# Reviewing antibody variants against a BrnT family toxin

The target was a bacterial toxin of the BrnT family. Its binding site combined exposed tryptophans on a group of strands, the hydrophobic face of a helix, arginines on that same helix and a loop glutamate.

Target sequence: MVYTKNKSFSFEWDNLKSEKNLKKHGVSFELAMTVFDDPWAWITTDEKHSTVTEVREWIVGLSDNGVLVVVFTKRLHGKVYRIISARAASRRERRIYEDFKKLSF

Starting antibody Fv: VH: QVQLVQSGAEVKKPGASVKVSCKASGYTFTSQLIHWVRQAPGQGLEWMGYISPFKGVAKYNEKFRGKATMTSDTSASTAYMELSSLRSDDTAVYYCARSDFLSAYFDYWGQGTTVTVSS VL: DIVMTQSPSTLSASVGDRVTITCKASQDISKYLAWYQQKPGKAPKLLISDASTLQSGVPSRFSGSGSGTEFTLTISSLQPDDFATYFCQQRERYPLTFGQGTKLEIK

Predicted structure:
Amino acid sequence: MVYTKNKSFSFEWDNLKSEKNLKKHGVSFELAMTVFDDPWAWITTDEKHSTVTEVREWIVGLSDNGVLVVVFTKRLHGKVYRIISARAASRRERRIYEDFKKLSF
Amino acid sequence: QVQLVQSGAEVKKPGASVKVSCKASGYTFTSQLIHWVRQAPGQGLEWMGYISPFKGVAKYNEKFRGKATMTSDTSASTAYMELSSLRSDDTAVYYCARSDFLSAYFDYWGQGTTVTVSS
Amino acid sequence: DIVMTQSPSTLSASVGDRVTITCKASQDISKYLAWYQQKPGKAPKLLISDASTLQSGVPSRFSGSGSGTEFTLTISSLQPDDFATYFCQQRERYPLTFGQGTKLEIK
């Protein structure tokens, strides 16, 4: 499934993985893509789950419904973001995210 | 292969300052935090703070606020820590170490920089 | 600040012994504890993350357990390379804090 939302890139995902993720974590990939609108989001390489041919990254940021942690990979030279998994941030992860935002002021 | 290479040992007099560098390689410098950890002679480890190269902001252990200043230079993939108004009890080995934003455990460490403050 | 207390401070043991080092947190830190090994003149080396997750390249004789406020590092059959100082570190919240260390010495 491919989405474009006023960006220089679009989103895609496997629909079966999206359904499994919603059942397991209660988070839709439609919600997950909204974290990419958060100017205070953190993006980092997921070194443990990356391969030579697929660099995985995670983003932690505020979605339309709470702080999420989203795993994704970039395709087509950054024109497409493929969402792999998404979950609510834990209480600890939310605290770290909020404290970091305060340092940015 | 991730590597953190620190500047060499320093001998300073009380009241001076010192700036320790930590050059990173083998990963995307802006994707990780650089922390500073000190170890006084024969003592344990003490977290001093971190610099985020991504945002250019530092977080300090309150014990070291005003003593340490942590910065980074993204073009050189290098983090810095400056210690001011040195005293003899600032004598220690100073390590840089990296973590991701959330994990806050240190998978790679620099070799350490010995700072000796003596009159 | 979360205070991390290790015991014992010094442990004497022989090659082949099973040794256990304890780390106690002043507050609940869930599983957010790491163990490090440090040899003289060297930087610490990460052994275990999240209380029990063994880092790549670390021998399987090392194991960790615990949650909440009490944690253990176990070496099932001590080897000559294992004589070092061991530190626990909590990562539940800032400021990050370490235990005072346990020096493991040859008997």

All structures and binding outcomes described here were computed, and none came from an assay. Residues were numbered sequentially along each chain, without an antibody numbering scheme. Each candidate was built from and compared with the reference, meaning the best design up to that point.

## Candidate 1

The heavy-chain substitutions were S to A at position 52, which rested against target W42, and A to L at position 104, which grazed target R92. Our model estimated that the pair boosted binding, and this candidate became the reference. Heavy-chain A52 stayed against target W42, while heavy-chain L104 reached target I96. Elsewhere, heavy-chain Y50 gained contact with target L103, and light-chain E92 lost a backbone hydrogen bond to target R92. Added hydrophobic contact may have helped, though neither substitution was tested alone.

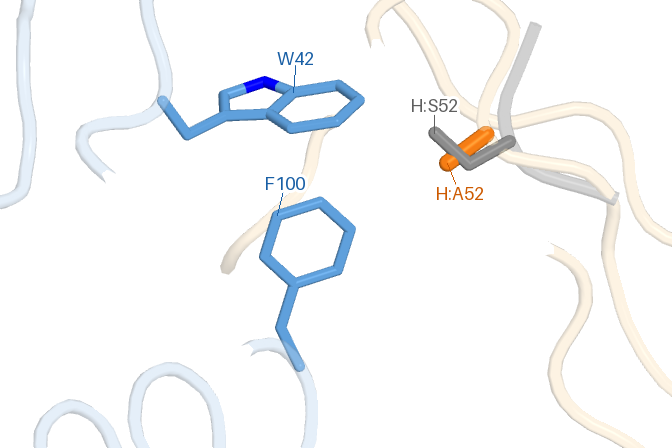
Heavy-chain S to A at position 52, with the old side chain gray, the new one orange and target W42 and F100 blue. Each close-up shows one of several predicted models, with close polar atoms joined by dashes; the discussion ignores those that don't recur across predictions.

## Candidate 2

This candidate combined heavy-chain Y to R at position 27, F to V at position 54 and L to W at position 102. Originally, Y27 brushed target E47, F54 met target V2 and W42, and L102 nestled among target W58, V60, E93 and I96. The prediction was a far worse binder, with no reliable bound arrangement. Tryptophan may have overfilled the leucine's space, but the other substitutions could also have been responsible.

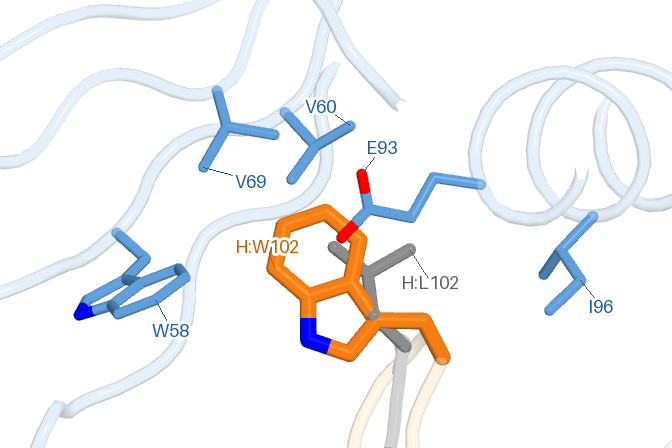
Heavy-chain L to W at position 102, among target W58, V60, E93 and I96.

## Candidate 3

Heavy-chain S to T at position 31 altered a residue that touched target T44 and shared a backbone hydrogen bond with it. With threonine included, the binder was expected to underperform the reference. Both interactions persisted, so the contacts did not explain the cost of the extra methyl group.

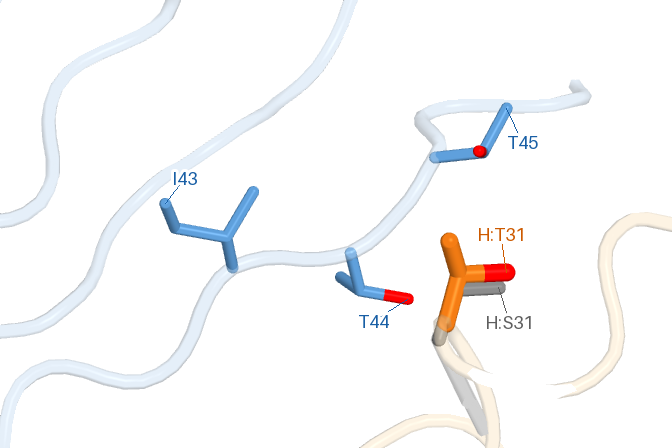
Heavy-chain S to T at position 31, beside target I43, T44 and T45.

## Candidate 4

Heavy-chain F to N at position 54 replaced the ring against target V2 and W42. It came with light-chain E to D at position 92 and R to E at position 93, where the glutamate had formed a salt bridge with target R95 and the arginine had lain alongside it. Our model estimated that the set sharply diminished binding, and it could not place the antibody with confidence. A polar group on a hydrophobic surface or a shortened acidic side chain might have contributed.

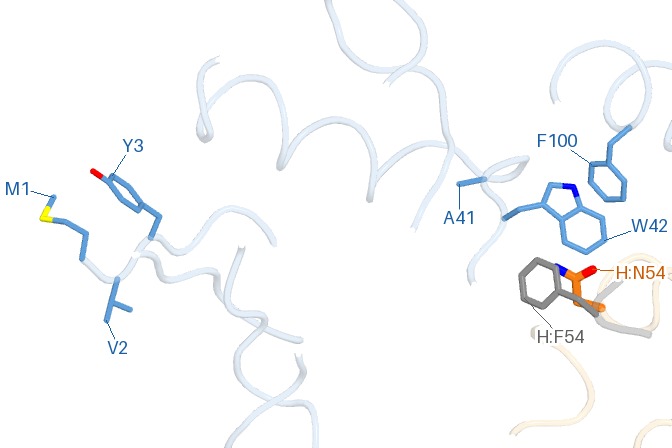
Heavy-chain F to N at position 54, near target V2, W42 and F100.

## Candidate 5

Light-chain Y to W at position 32 enlarged the ring lying against target R92. This was modelled as a much worse binder. Tryptophan still contacted that arginine, leaving the loss unexplained.

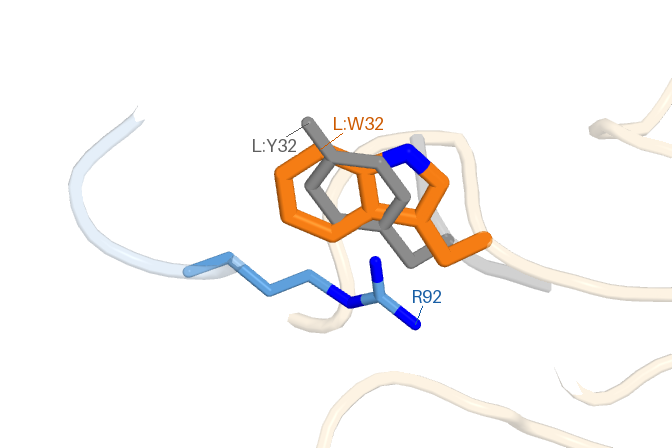
Light-chain Y to W at position 32, beside target R92.

## Candidate 6

The heavy-chain substitutions were Q to F at position 32, F to A at position 54 and F to L at position 101. Q32 had skimmed target W42, T44, T45 and E47; F54 had met target V2 and W42; and F101 had pressed against target W42, V60, I96, Y97 and F100. With all three included, the binder was predicted to outbind the reference, and they were carried forward.

F32 now leaned on target E47, A54 retained target W42, and L101 retained target W42, I96 and F100. Smaller hydrophobic residues may have fitted more easily around the target's rings, or the added phenylalanine may have outweighed the lost contacts.

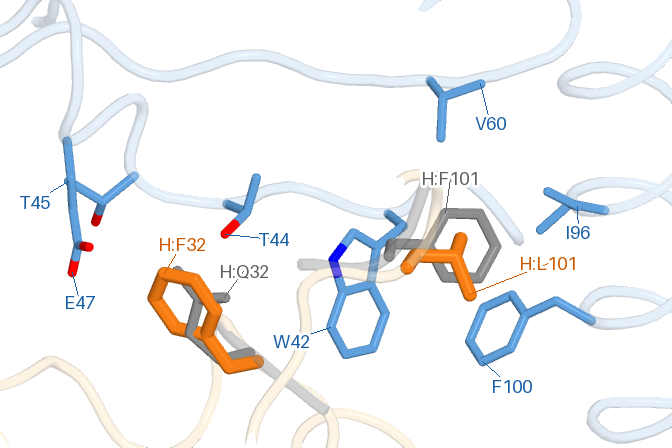
Heavy-chain F to L at position 101 and Q to F at position 32, with target W42, E47, I96 and F100.

## Candidate 7

Heavy-chain F to Y at position 32 and D to A at position 100 accompanied light-chain Y to K at position 32. The old residues touched target E47, W58 and R92, respectively. Our model estimated a steep drop in binding and gave no dependable complex. Lysine near target R92 could have caused repulsion, and alanine could have left target W58 less covered.

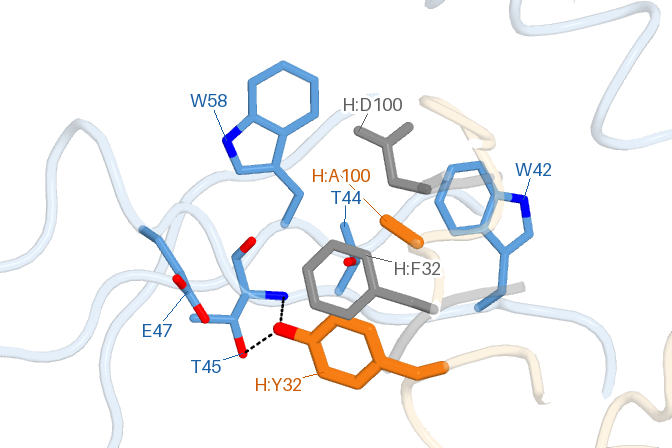
Heavy-chain F to Y at position 32 and D to A at position 100, near target E47 and W58.

## Candidate 8

Heavy-chain K to R at position 55 replaced a lysine that hydrogen-bonded to the backbone of target P39 and lay against target F100. The computed verdict was a far worse binder. Arginine kept the F100 contact but bonded instead to target S104 and the backbone of target W40. Its broader head may have favored a less suitable geometry despite carrying the same charge.

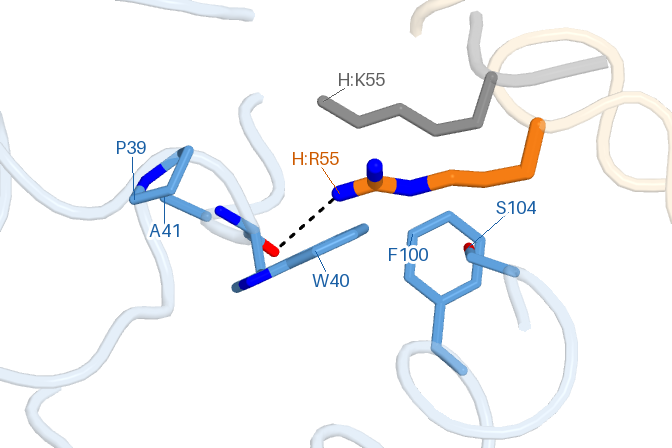
Heavy-chain K to R at position 55, with target P39, W40, F100 and S104.

## Candidate 9

Heavy-chain K to V at position 59 shortened a residue touching target L103, while light-chain E to T at position 92 replaced the salt-bridge partner of target R95. With this pair, the binder was expected to fall far below the reference. Its placement was uncertain, but lost reach and lost charge pairing were both plausible causes.

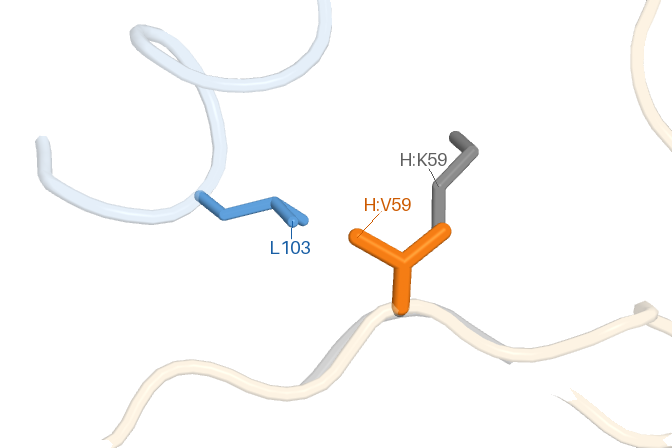
Heavy-chain K to V at position 59, overlaid on the earlier design's pose beside target L103.

## Candidate 10

Heavy-chain F to H at position 32 changed the ring on target E47, and heavy-chain L to M at position 102 changed the residue among target W58, V60, E93 and I96. Our model estimated that they diminished binding. Histidine made only glancing contact, while methionine traded target W58 for Y97. Looser packing may have outweighed a new salt bridge between heavy-chain K59 and target D99.

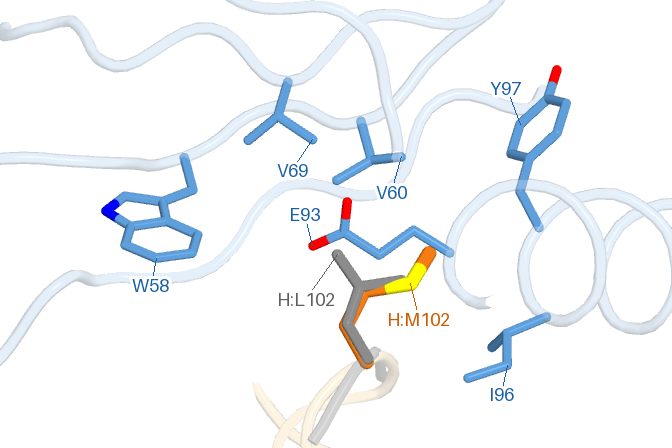
Heavy-chain L to M at position 102, among target W58, V60, I96 and Y97.

## Candidate 11

Light-chain R to L at position 91 replaced an arginine that shared a backbone hydrogen bond with target R92 and sat near its positive charge. The prediction was a better binder, which became the reference. Leucine preserved the hydrogen bond, so relief of charge repulsion was the likely benefit.

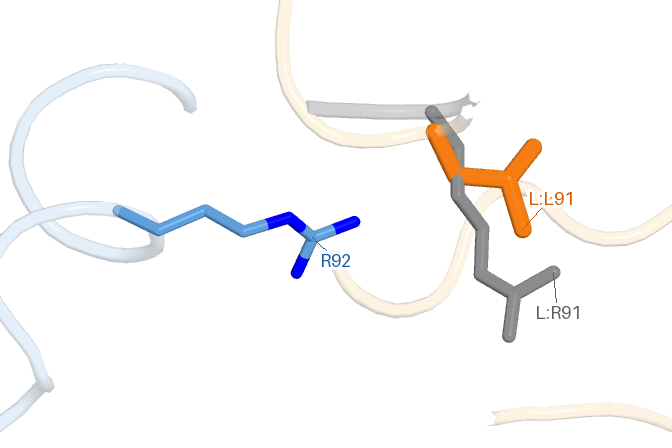
Light-chain R to L at position 91, beside target R92.

## Candidate 12

Light-chain Y to W at position 32 recurred on the current reference, where tyrosine still rested against target R92. With tryptophan included, predicted binding tracked the reference closely, and the substitution was not kept. The contact again survived. The contrast with candidate 5 suggested that tolerance depended on the intervening substitutions, perhaps the one at light-chain position 91.

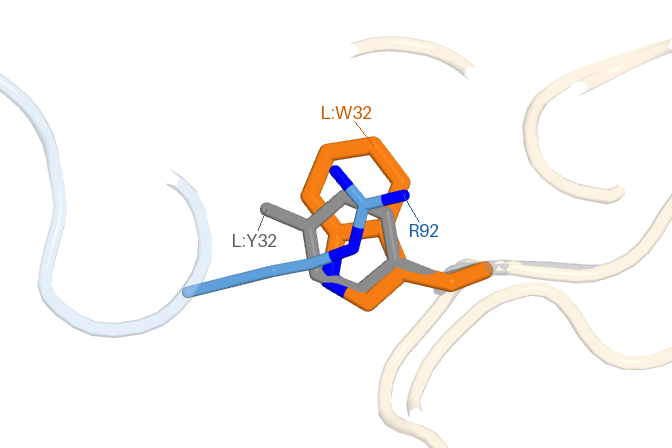
Light-chain Y to W at position 32, with target R92.

## Candidate 13

Heavy-chain V to L at position 57 was paired with light-chain R to D at position 93. The valine had touched target L103, and the arginine target R95. Our model estimated little change in binding, so the reference stood. Leucine additionally reached target S104. Aspartate formed a salt bridge with target R95 but approached target D99, and light-chain E92 lost its bridge to target R92. These gains and costs may have cancelled.

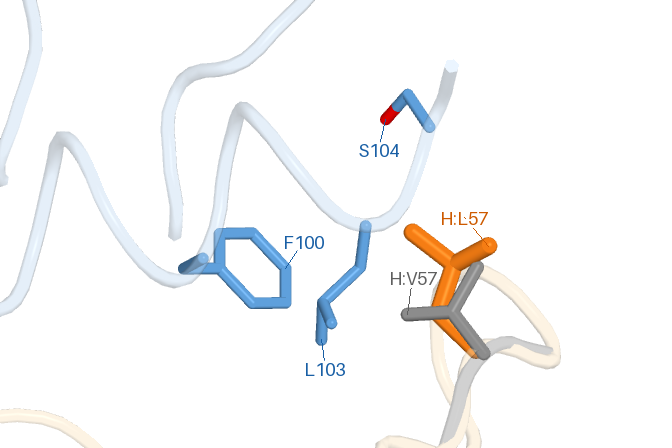
Heavy-chain V to L at position 57, near target F100, L103 and S104.

## Candidate 14

The heavy-chain substitutions were F to Y at position 32, A to V at position 58 and S to L at position 103. F32 had rested on target E47, A58 had grazed target L103, and S103 had shared a backbone hydrogen bond with target R92. This was modelled as a worse binder. Tyrosine hydrogen-bonded to target E47 and valine remained peripheral, but the bond to target R92 disappeared, possibly because leucine's bulk shifted the loop.

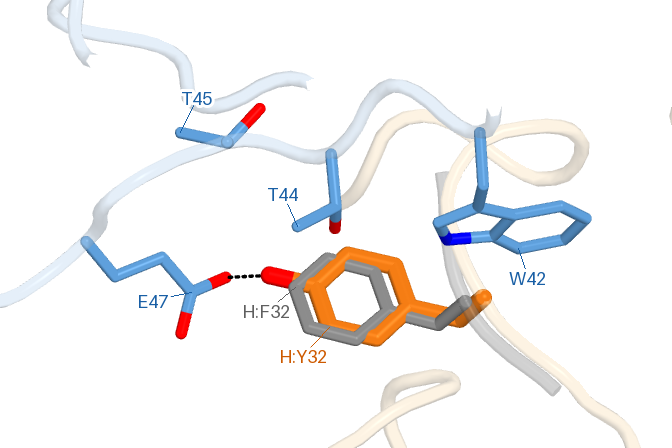
Heavy-chain F to Y at position 32, with target W42, T44, T45 and E47.

## Candidate 15

Heavy-chain L to W at position 101 enlarged the residue between target W42, I96 and F100. With tryptophan there, the binder was expected to trail the reference. The ring reached target W58 but left I96, and heavy-chain A52 lost contact with target F100. The larger side chain probably fitted less well against the helix.

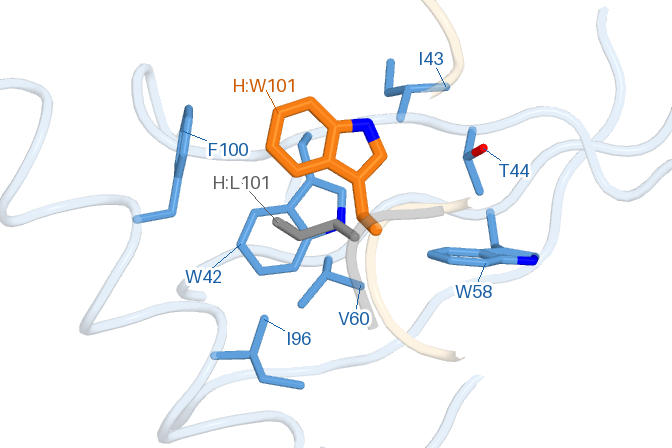
Heavy-chain L to W at position 101, among target W42, W58, I96 and F100.

## Candidate 16

This candidate carried heavy-chain F to L at position 32, S to V at position 103 and Y to W at position 105. The old residues respectively contacted target E47, made a backbone hydrogen bond to target R92 and brushed target K48. Our model estimated that the combination weakened binding. Leucine no longer reached the glutamate, valine lost the hydrogen bond, and tryptophan found no consistent partner. Either of the first two losses could have accounted for the decline.

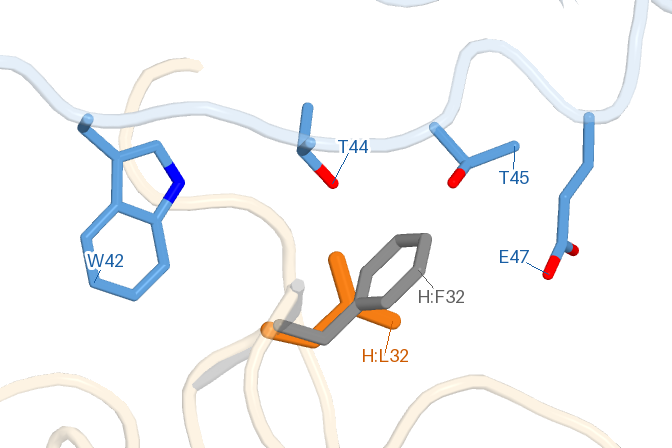
Heavy-chain F to L at position 32, near target W42, T44, T45 and E47.

## Candidate 17

Heavy-chain Y to I at position 50 replaced a ring touching target L103, and light-chain L to W at position 91 enlarged a residue with a backbone hydrogen bond to target R92. The prediction was a worse binder. Isoleucine met target F100 instead, while tryptophan kept the bond and lay against target R92. That arginine lost its hydrogen bond with heavy-chain S103 and its salt bridge with light-chain E92, suggesting that the new packing disturbed useful polar interactions.

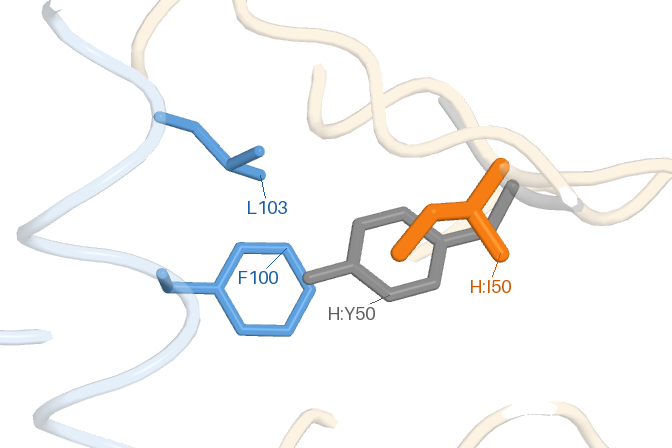
Heavy-chain Y to I at position 50, beside target F100 and L103.

## The resulting design

Candidate 11 was the best overall, with a confidently modelled interface and far better predicted binding than the start. It carried heavy-chain F32, A52, A54, L101 and L104, plus light-chain L91.

Final sequence: VH: QVQLVQSGAEVKKPGASVKVSCKASGYTFTSFLIHWVRQAPGQGLEWMGYIAPAKGVAKYNEKFRGKATMTSDTSASTAYMELSSLRSDDTAVYYCARSDLLSLYFDYWGQGTTVTVSS VL: DIVMTQSPSTLSASVGDRVTITCKASQDISKYLAWYQQKPGKAPKLLISDASTLQSGVPSRFSGSGSGTEFTLTISSLQPDDFATYFCQQLERYPLTFGQGTKLEIK

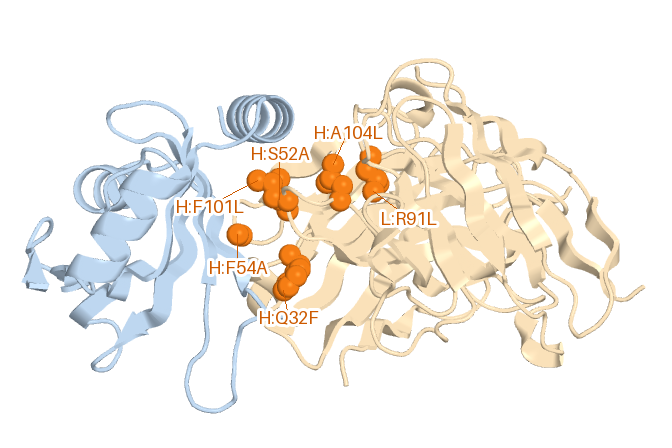
The whole complex, with the target pale blue, the binder pale orange and side chains that differ from the start as orange spheres.

## What this target wanted from a binder

The predictions favored medium-sized hydrophobic side chains at the center, with heavy-chain L101 against target W42, I96 and F100, and heavy-chain L102 against target W58, V60, E93 and I96. Around them, they favored heavy-chain alanines at 52 and 54 beside target W42, leucine at 104 and phenylalanine at 32, although these arrived in groups. Heavy-chain R98, never varied, paired with target E47.

Near target R92 and R95, the favored arrangement was a neutral leucine at light-chain 91, glutamate at light-chain 92 and a small serine at heavy-chain 103. Positive charge beside target R92 was best avoided, whereas reversing the charge at light-chain 93 brought no predicted gain in the combinations tried.

The predictions also disfavored tryptophan at heavy-chain 101, and tolerated it at light-chain 32 in only one background. Even conservative substitutions carried a cost, with serine preferred over threonine at heavy-chain 31 and lysine strongly preferred over arginine at heavy-chain 55.